# A minibinder on a sulfotransferase: helix, pairing strand and polar loops

The target is a sulfotransferase family protein from Planktotalea frisia, possibly a single domain of it. Sulfotransferases move sulfonate groups onto acceptor molecules. Every structure and binding outcome here is a computational prediction; nothing was measured.

Target sequence: MTPQGRLWKHSTLADIDGIVSTDELAAMFCVTLVRNPWDRAVSYYHWLRAQDFRHPAVTLAKHLEFEPFIRDDNTVKAFRAWPAEAYMRDAAGVEHCAKYIRIEHLEEDIQPLQSHLGFALNVPFANVSKRARDYRIYYNDSLAEFVGTICEIDVLRFEYRF

Starting design, an 83-residue minibinder: MTKKEKLKEFREELKKILEEFFKEQVKEDIPTGILAVVLDNDGSREVILNTDDGVVIYRYDKKGKKYKKVFKYDDDEEEEEFE

This is the structural model for those sequences.
Amino acid sequence: MTPQGRLWKHSTLADIDGIVSTDELAAMFCVTLVRNPWDRAVSYYHWLRAQDFRHPAVTLAKHLEFEPFIRDDNTVKAFRAWPAEAYMRDAAGVEHCAKYIRIEHLEEDIQPLQSHLGFALNVPFANVSKRARDYRIYYNDSLAEFVGTICEIDVLRFEYRF
Amino acid sequence: MTKKEKLKEFREELKKILEEFFKEQVKEDIPTGILAVVLDNDGSREVILNTDDGVVIYRYDKKGKKYKKVFKYDDDEEEEEFE
């Protein structure tokens, strides 16, 4: 049971089954945003620490510093289970994503969607907040290697580097 | 309003909806948006967005009628028409 994640902004294509069928998804131009896994890990840690709802992951993030949080078996399990492609799989396990849009390359990666739509999107960057943070300060070499391993699906698929 | 004018207005409305969606998704610490756009051969269009409020469907049908439908996490769906 995943009541906190169902039909939220963290919902998967499988979670919306019954609203949008697998046949309908096959006819759609589906997209999602992806992010550098090392950056995502830092953002996830801080996001969890800011939450007030009851969940083991929130408790864990509030109780631990970044490195022990990342190395915790429950965090590792979550990161291994939830590469970007897992969100884009329907209830039958079929992946529906015409383009994974890397936020670091948004202007380039949004172009297939714009072609599909037939018009341009003027997406303002939230680059001030992202440019002001350097995720690398949270890492030593060992931890960076560890995150690269547990997020290897996204690292390899999207050619991310620390 | 002519059919041509309604199509142009819908394009502009959809453009604004999508621009706001991407603006919000880029600001999030964890990007989780699901955008599905249906291009129908009969001229209808449907956009499905996975938002904080639930799954939102915007539809422009072949006759130029616009729909908005919201499927909330804990609530029954409601259908809204917008101009």

In the starting model, the binder's first helix lays Leu14, Leu18 and Phe22 against a greasy patch of the target that includes Phe119, Leu121, Leu113 and Ile110. Lys15 and Glu19 add hydrogen bonds from their side chains to the target backbone at Ala120 and Asn122. After a loop, binder strand 1 pairs through Leu35 and Val37 with target Val31 and Phe29. Strands 2 to 4 and their loops cover the target around Trp8, Ser11, Ile19 and Met28. This design is the first baseline.

## Strand 1 and the acidic tail

The first mutant carries P31Y and L39S. Predicted binding holds steady versus the baseline. Pro31, in the loop before strand 1, packs on target Leu33 and Arg35; Tyr31 keeps both and reaches Val34 and Arg40. At the end of the strand, Leu39 packs on His116, whereas Ser39 packs on Met28. Asp29 gains a salt bridge with target Arg131 but loses Ser43, and two neighbouring isoleucines each lose a contact. The gains and losses may simply offset. The baseline is unchanged.

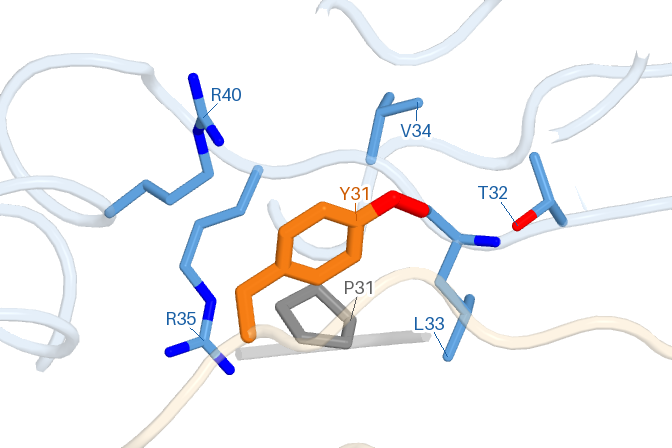
Close-up of P31Y with target residues Thr32, Leu33, Val34, Arg35 and Arg40; the old side chain is gray, the new one orange and the target blue. Throughout, dashed lines are the polar contacts of just the one model drawn; a bond that most other predictions lack is treated as absent in the text.

The next mutant combines V37S and L39K. So, the V37S and L39K variant versus the baseline: it is predicted to bind tighter. Val37 sits mid-strand, packing on target His116 and Leu117. Ser37 keeps the backbone pairing with Phe29 and adds a side-chain hydrogen bond to His116, though it gives up Leu117. Lys39 hardly meets His116, which Leu39 had packed against. Elsewhere, Arg45 now packs on Leu117 and bonds to its backbone. A small polar side chain plausibly suits the spot beside a histidine, but the two replacements came together. Both are carried forward in the new baseline.

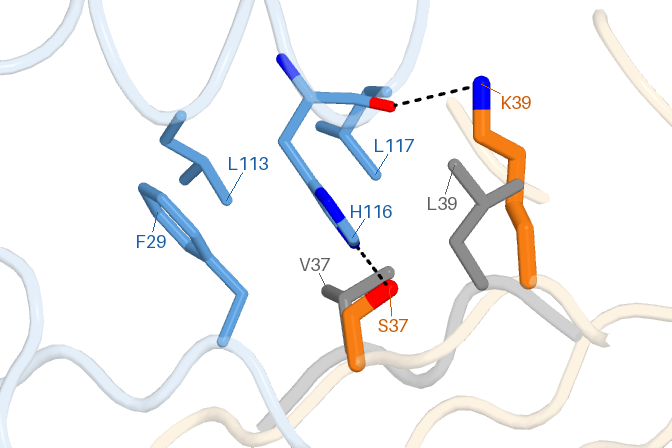
Close-up of V37S and L39K with target residues Phe29, Leu113, His116 and Leu117.

E80G and F82L fall in the binder's C-terminal tail. This mutant's predicted grip on the target is tighter than before. Glu80 only grazes target Gly5 and His55, and Gly80 has no steady contact; neither Phe82 nor Leu82 has one either. The contacts therefore don't explain the gain. Both replacements join the baseline.

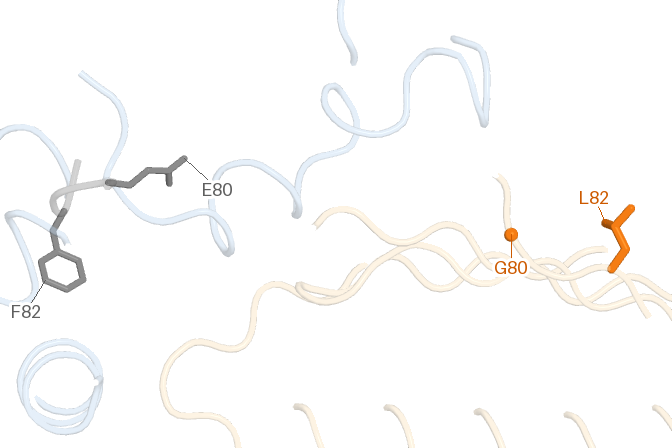
Close-up of E80G and F82L, with the old binder laid onto the new pose; no target residue is close enough to be drawn.

A36V and E79Y come next. Computed for this pair: weaker binding to the target. Ala36, on strand 1, packs on target Met28; Val36 keeps that and adds Cys30. Tyr79, replacing a glutamate without steady contacts, packs on Arg6. Yet the whole pose shifts, and two side-chain hydrogen bonds disappear, from Ser37 to His116 and from Asn50 to the backbone of Thr12. The added bulk may disturb the neighbouring polar contacts. The baseline stays.

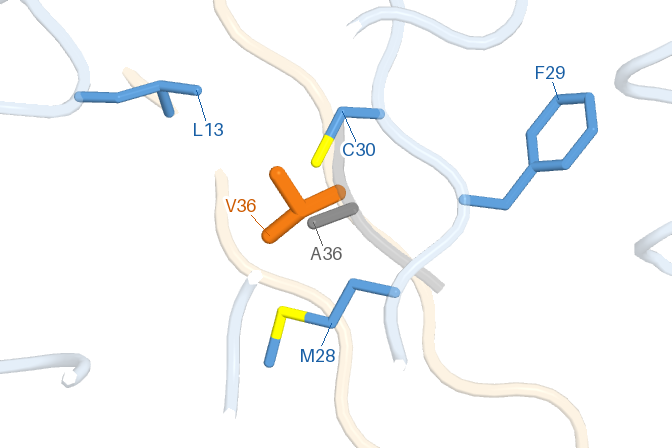
Close-up of A36V with target residues Leu13, Met28, Phe29 and Cys30.

## Strand 2, the first loop and the end of the helix

It is E46K with D74P whose consequences are reported here: predicted binding holds. On strand 2, Glu46 scarcely meets target Met28, while Lys46 forms a salt bridge with target Glu24, as opposite charges allow. Residue 74, in a loop, has no steady contact as aspartate or proline. The new salt bridge may be too exposed to add much. The baseline is kept.

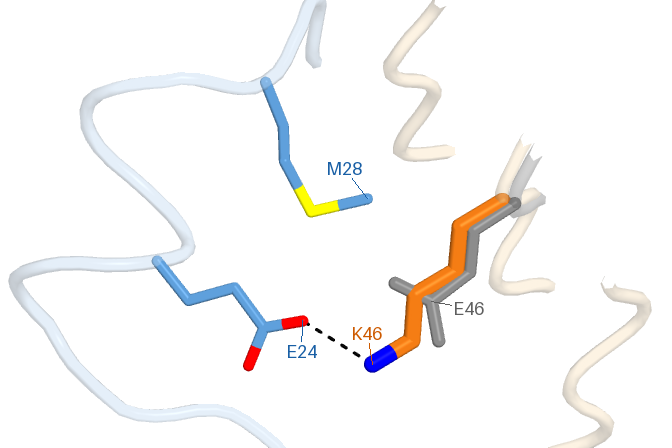
Close-up of E46K with target residues Glu24 and Met28.

With D29Y and F71L, binding is predicted to deteriorate versus the baseline. Asp29, in the loop after the helix, packs on target Ser43 and Trp47, and its backbone bonds to Arg35. Tyr29 keeps only Ser43. On strand 4, Leu71 still packs on Ile19, as Phe71 did. The pose shifts, and Arg45 loses its bond to the Leu117 backbone. Tyrosine's bulk may fit this tight loop poorly. Neither replacement is kept.

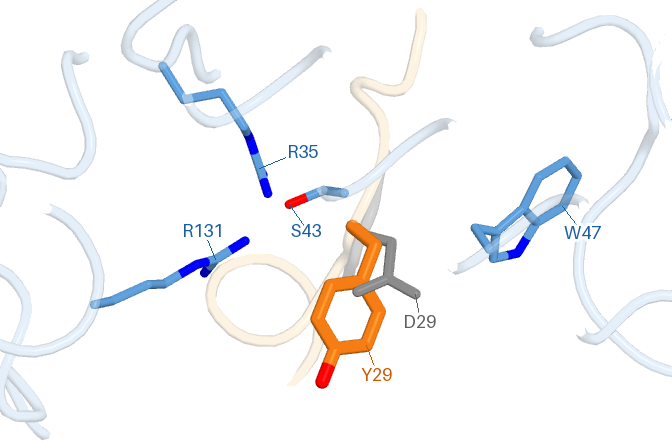
Close-up of D29Y with target residues Arg35, Ser43, Trp47 and Arg131.

The V26W and D74Y variant versus the baseline: it is modelled as the weaker binder. Val26, near the end of the helix, brushes several target residues without settling on any. Trp26 packs on Ile103, Leu106, Phe125 and Val128, and its backbone bonds to Arg131. Tyr74 merely grazes Thr2. Meanwhile Ser37 no longer packs on His116, and Asn50 loses its bond to the Thr12 backbone. More contact at one site evidently needn't help overall; the large ring may cost more than it returns. The baseline stands.

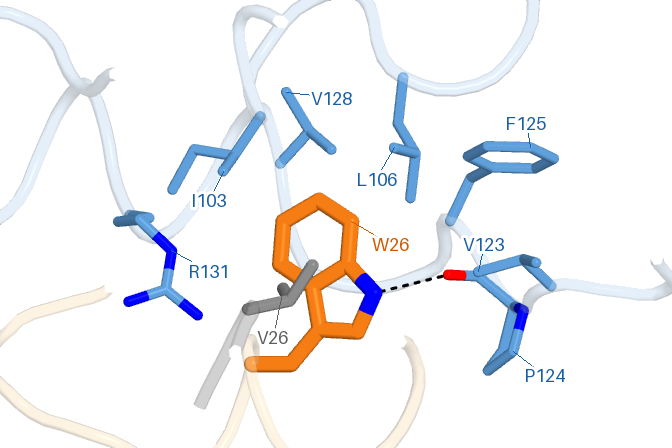
Close-up of V26W with target residues Ile103, Leu106, Val123, Pro124, Phe125, Val128 and Arg131.

## The helix face and the polar loops

K15N and D52Y make up the next mutant, whose predicted grip is looser than before. Lys15, on the helix, packs on target Phe119 and bonds to the Ala120 backbone. Asn15 keeps both, adding Leu121 and the Asn122 backbone, but Glu19 loses those same two partners. That looks like an exchange rather than a gain. In a loop on the other side, Tyr52 packs on Trp47 in place of Asp52's hydrogen bond to Ser11. The baseline is unchanged.

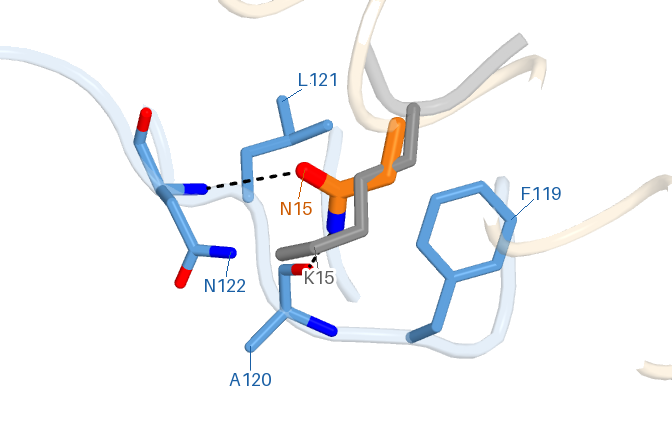
Close-up of K15N with target residues Phe119, Ala120, Leu121 and Asn122.

Computed for E28Y and Y73F: weaker binding to the target. In the first loop, Tyr28 preserves the bond that Glu28's backbone makes to Arg35. Tyr73, in a loop after strand 4, packs on target His10 and bonds to its backbone; Phe73 packs on Ser11 instead. Phenylalanine lacks the hydroxyl, which probably accounts for the missing hydrogen bond, though E28Y may share the cost. Both are dropped.

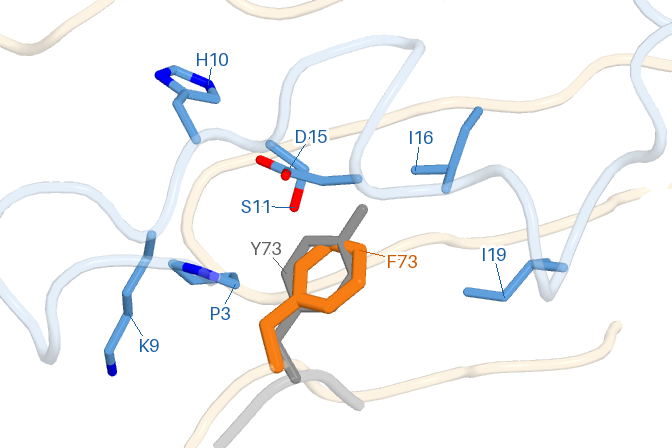
Close-up of Y73F with target residues Pro3, Lys9, His10, Ser11, Asp15, Ile16 and Ile19.

It is S37A with Y73E whose consequences come next: binding is predicted to worsen. Ser37's contacts with His116 vanish, as does the backbone pairing with Phe29, leaving Ala37 packed on Met28 and Cys30. Glu73 abandons His10 for Met1. Alanine has no hydroxyl with which to hold His116, a likely part of the loss, but Y73E clouds the reading. The baseline stays.

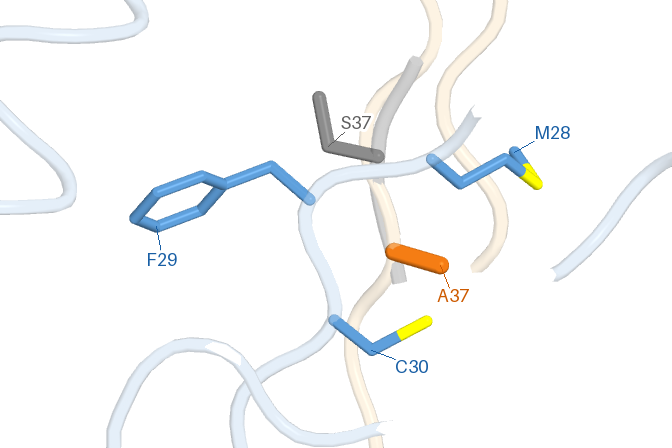
Close-up of S37A, with the old binder laid onto the new pose, and target residues Met28, Phe29 and Cys30.

K15R and F71I are tested together. Binding is predicted to deteriorate versus the baseline. Arg15 still packs on target Phe119 but loses the hydrogen bond to the Ala120 backbone. Ile71 packs on Ile19 just as Phe71 did. Lys39 and Asp52 gain polar contacts, with His116 and Lys9. Arginine's bulkier head group may not fit where lysine's did. The baseline is retained.

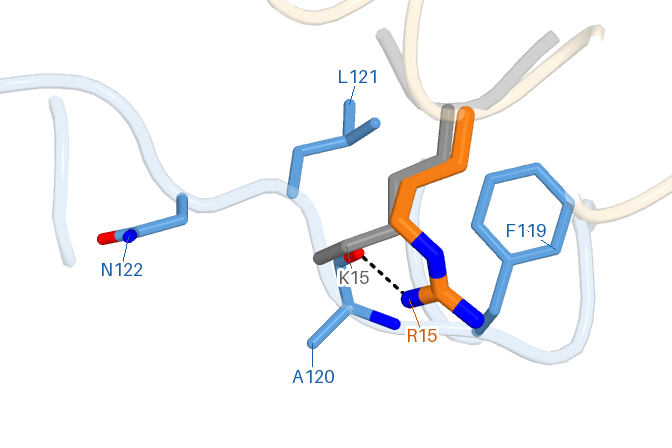
Close-up of K15R with target residues Phe119, Ala120, Leu121 and Asn122.

For F22I and Y73H, the variant and the baseline are predicted to bind the same. Phe22 sits in the greasy patch against target Leu33, Ile101, Ile110, Leu113, Leu121 and Val123. Smaller Ile22 keeps only Ile110 and Val123 and picks up Leu106. His73 swaps His10 for Leu7, Trp8 and Lys9. The pose shifts, and new contacts to His10 and the Trp8 backbone may offset what is lost. The baseline is not replaced.

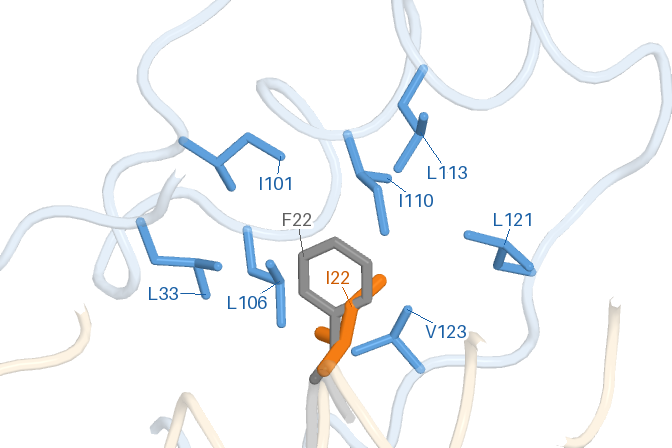
Close-up of F22I with target residues Leu33, Ile101, Leu106, Ile110, Leu113, Leu121 and Val123.

## The helix edge and strand 2

K23S and I48K give a mutant whose predicted grip is looser than before. On strand 2, Ile48 packs on target Val20 and Met28. Lys48 keeps both and gains a salt bridge with Glu24. Residue 23, on the helix, makes only glancing contact either way, and Asn50 loses its bond to the Thr12 backbone. Placing a charge among greasy neighbours may cost more than the salt bridge repays. The baseline stays.

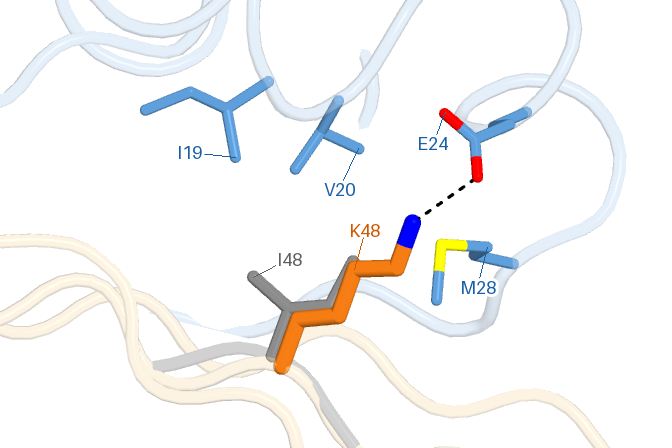
Close-up of I48K with target residues Ile19, Val20, Glu24 and Met28.

Computed for E19R and K23A: much weaker binding to the target. Glu19 packs on target Leu121 and Asn122 and bonds to the Asn122 backbone. Arg19 keeps that bond but trades Leu121 for Pro124, which Ala23 also packs against. The pose shifts, Lys15 loses the Ala120 backbone, and Ser37's backbone loses His116. The longer, oppositely charged side chain probably disrupts this edge. Neither replacement is adopted.

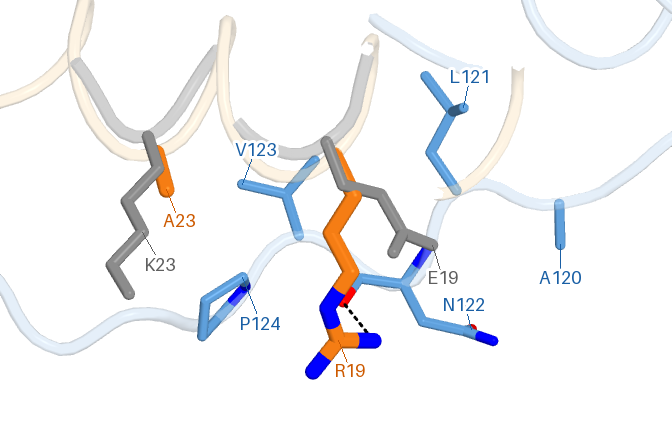
Close-up of E19R and K23A with target residues Ala120, Leu121, Asn122, Val123 and Pro124.

With G33K and Y73Q, binding is predicted to worsen. Lys33, just before strand 1, preserves the backbone bond to target Thr32. Gln73 only skims its surroundings, losing both the packing on His10 and the bond to its backbone. The pose shifts and Ser37 loses its side-chain contacts with His116. Glutamine has no aromatic ring to replace tyrosine's packing, a plausible part of the loss. The baseline remains.

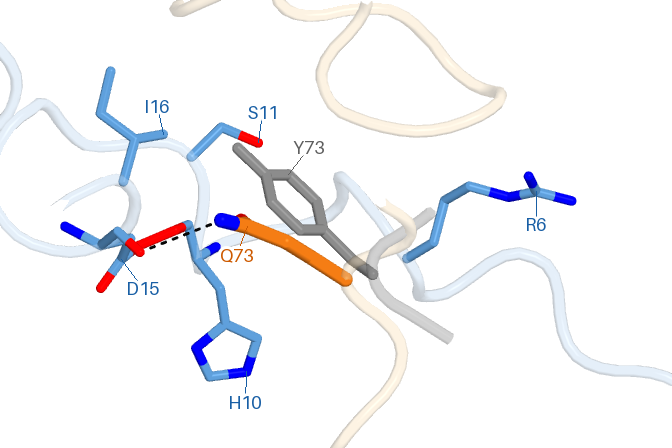
Close-up of Y73Q with target residues Arg6, His10, Ser11, Asp15 and Ile16.

The E19W and V38I variant versus the baseline: it is predicted to bind far weaker. Trp19 keeps the bond to the Asn122 backbone but packs on Val123 and Pro124 instead of Leu121 and Asn122. Lys15 again loses Ala120, and Ser37 no longer packs on His116. Ile38, on strand 1, still packs on Met28, as Val38 did. Tryptophan is probably too large for glutamate's place. The baseline is kept.

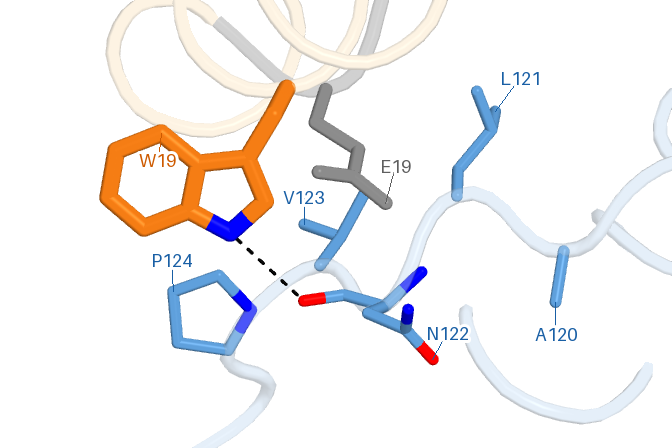
Close-up of E19W with target residues Ala120, Leu121, Asn122, Val123 and Pro124.

## The resulting design

The best design is the baseline carrying V37S, L39K, E80G and F82L, predicted to bind far better than the start.

Final sequence: MTKKEKLKEFREELKKILEEFFKEQVKEDIPTGILASVKDNDGSREVILNTDDGVVIYRYDKKGKKYKKVFKYDDDEEEGELE

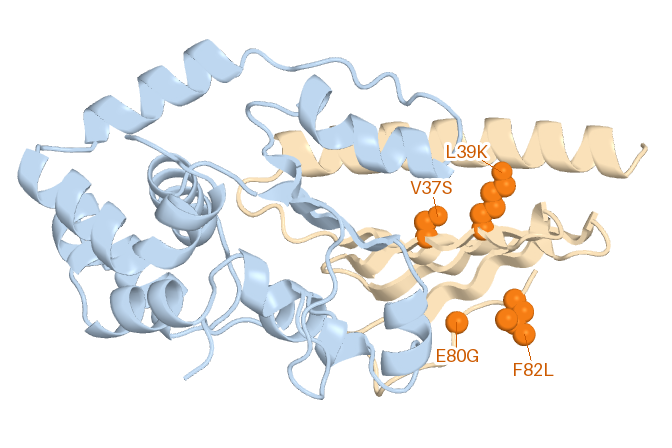
The whole final complex, target pale blue and binder pale orange, with the side chains that differ from the start as orange spheres.

## What this target wants from a binder

The predictions favor a helix with a greasy face and a precise polar edge. Leu14, Leu18 and Phe22 cover the target's hydrophobic patch; isoleucine at 22 is tolerated alongside Y73H. Next to them, position 15 favors lysine over asparagine or arginine, and position 19 favors glutamate, with arginine and tryptophan both linked to large predicted losses. Each of these was tried with a partner, so the blame is shared.

On strand 1, Leu35 and residue 37 pair with the target's Val31 and Phe29. Serine at 37, facing His116, is favored over valine and alanine, though never tested alone. Small Ala36 is the safer choice beside Met28.

In the loops, Asp29 looks better than tyrosine, and Tyr73, which can both pack and hydrogen bond at His10, fares better than phenylalanine, glutamate or glutamine; histidine holds level in its one pairing. On strand 2, Ile48 is preferable to lysine near Val20 and Met28.

What to avoid is extra bulk or charge added for one more contact: V26W and I48K both gain contacts and are still predicted to bind worse. The tail replacements E80G and F82L help as a pair, for reasons the contacts don't reveal.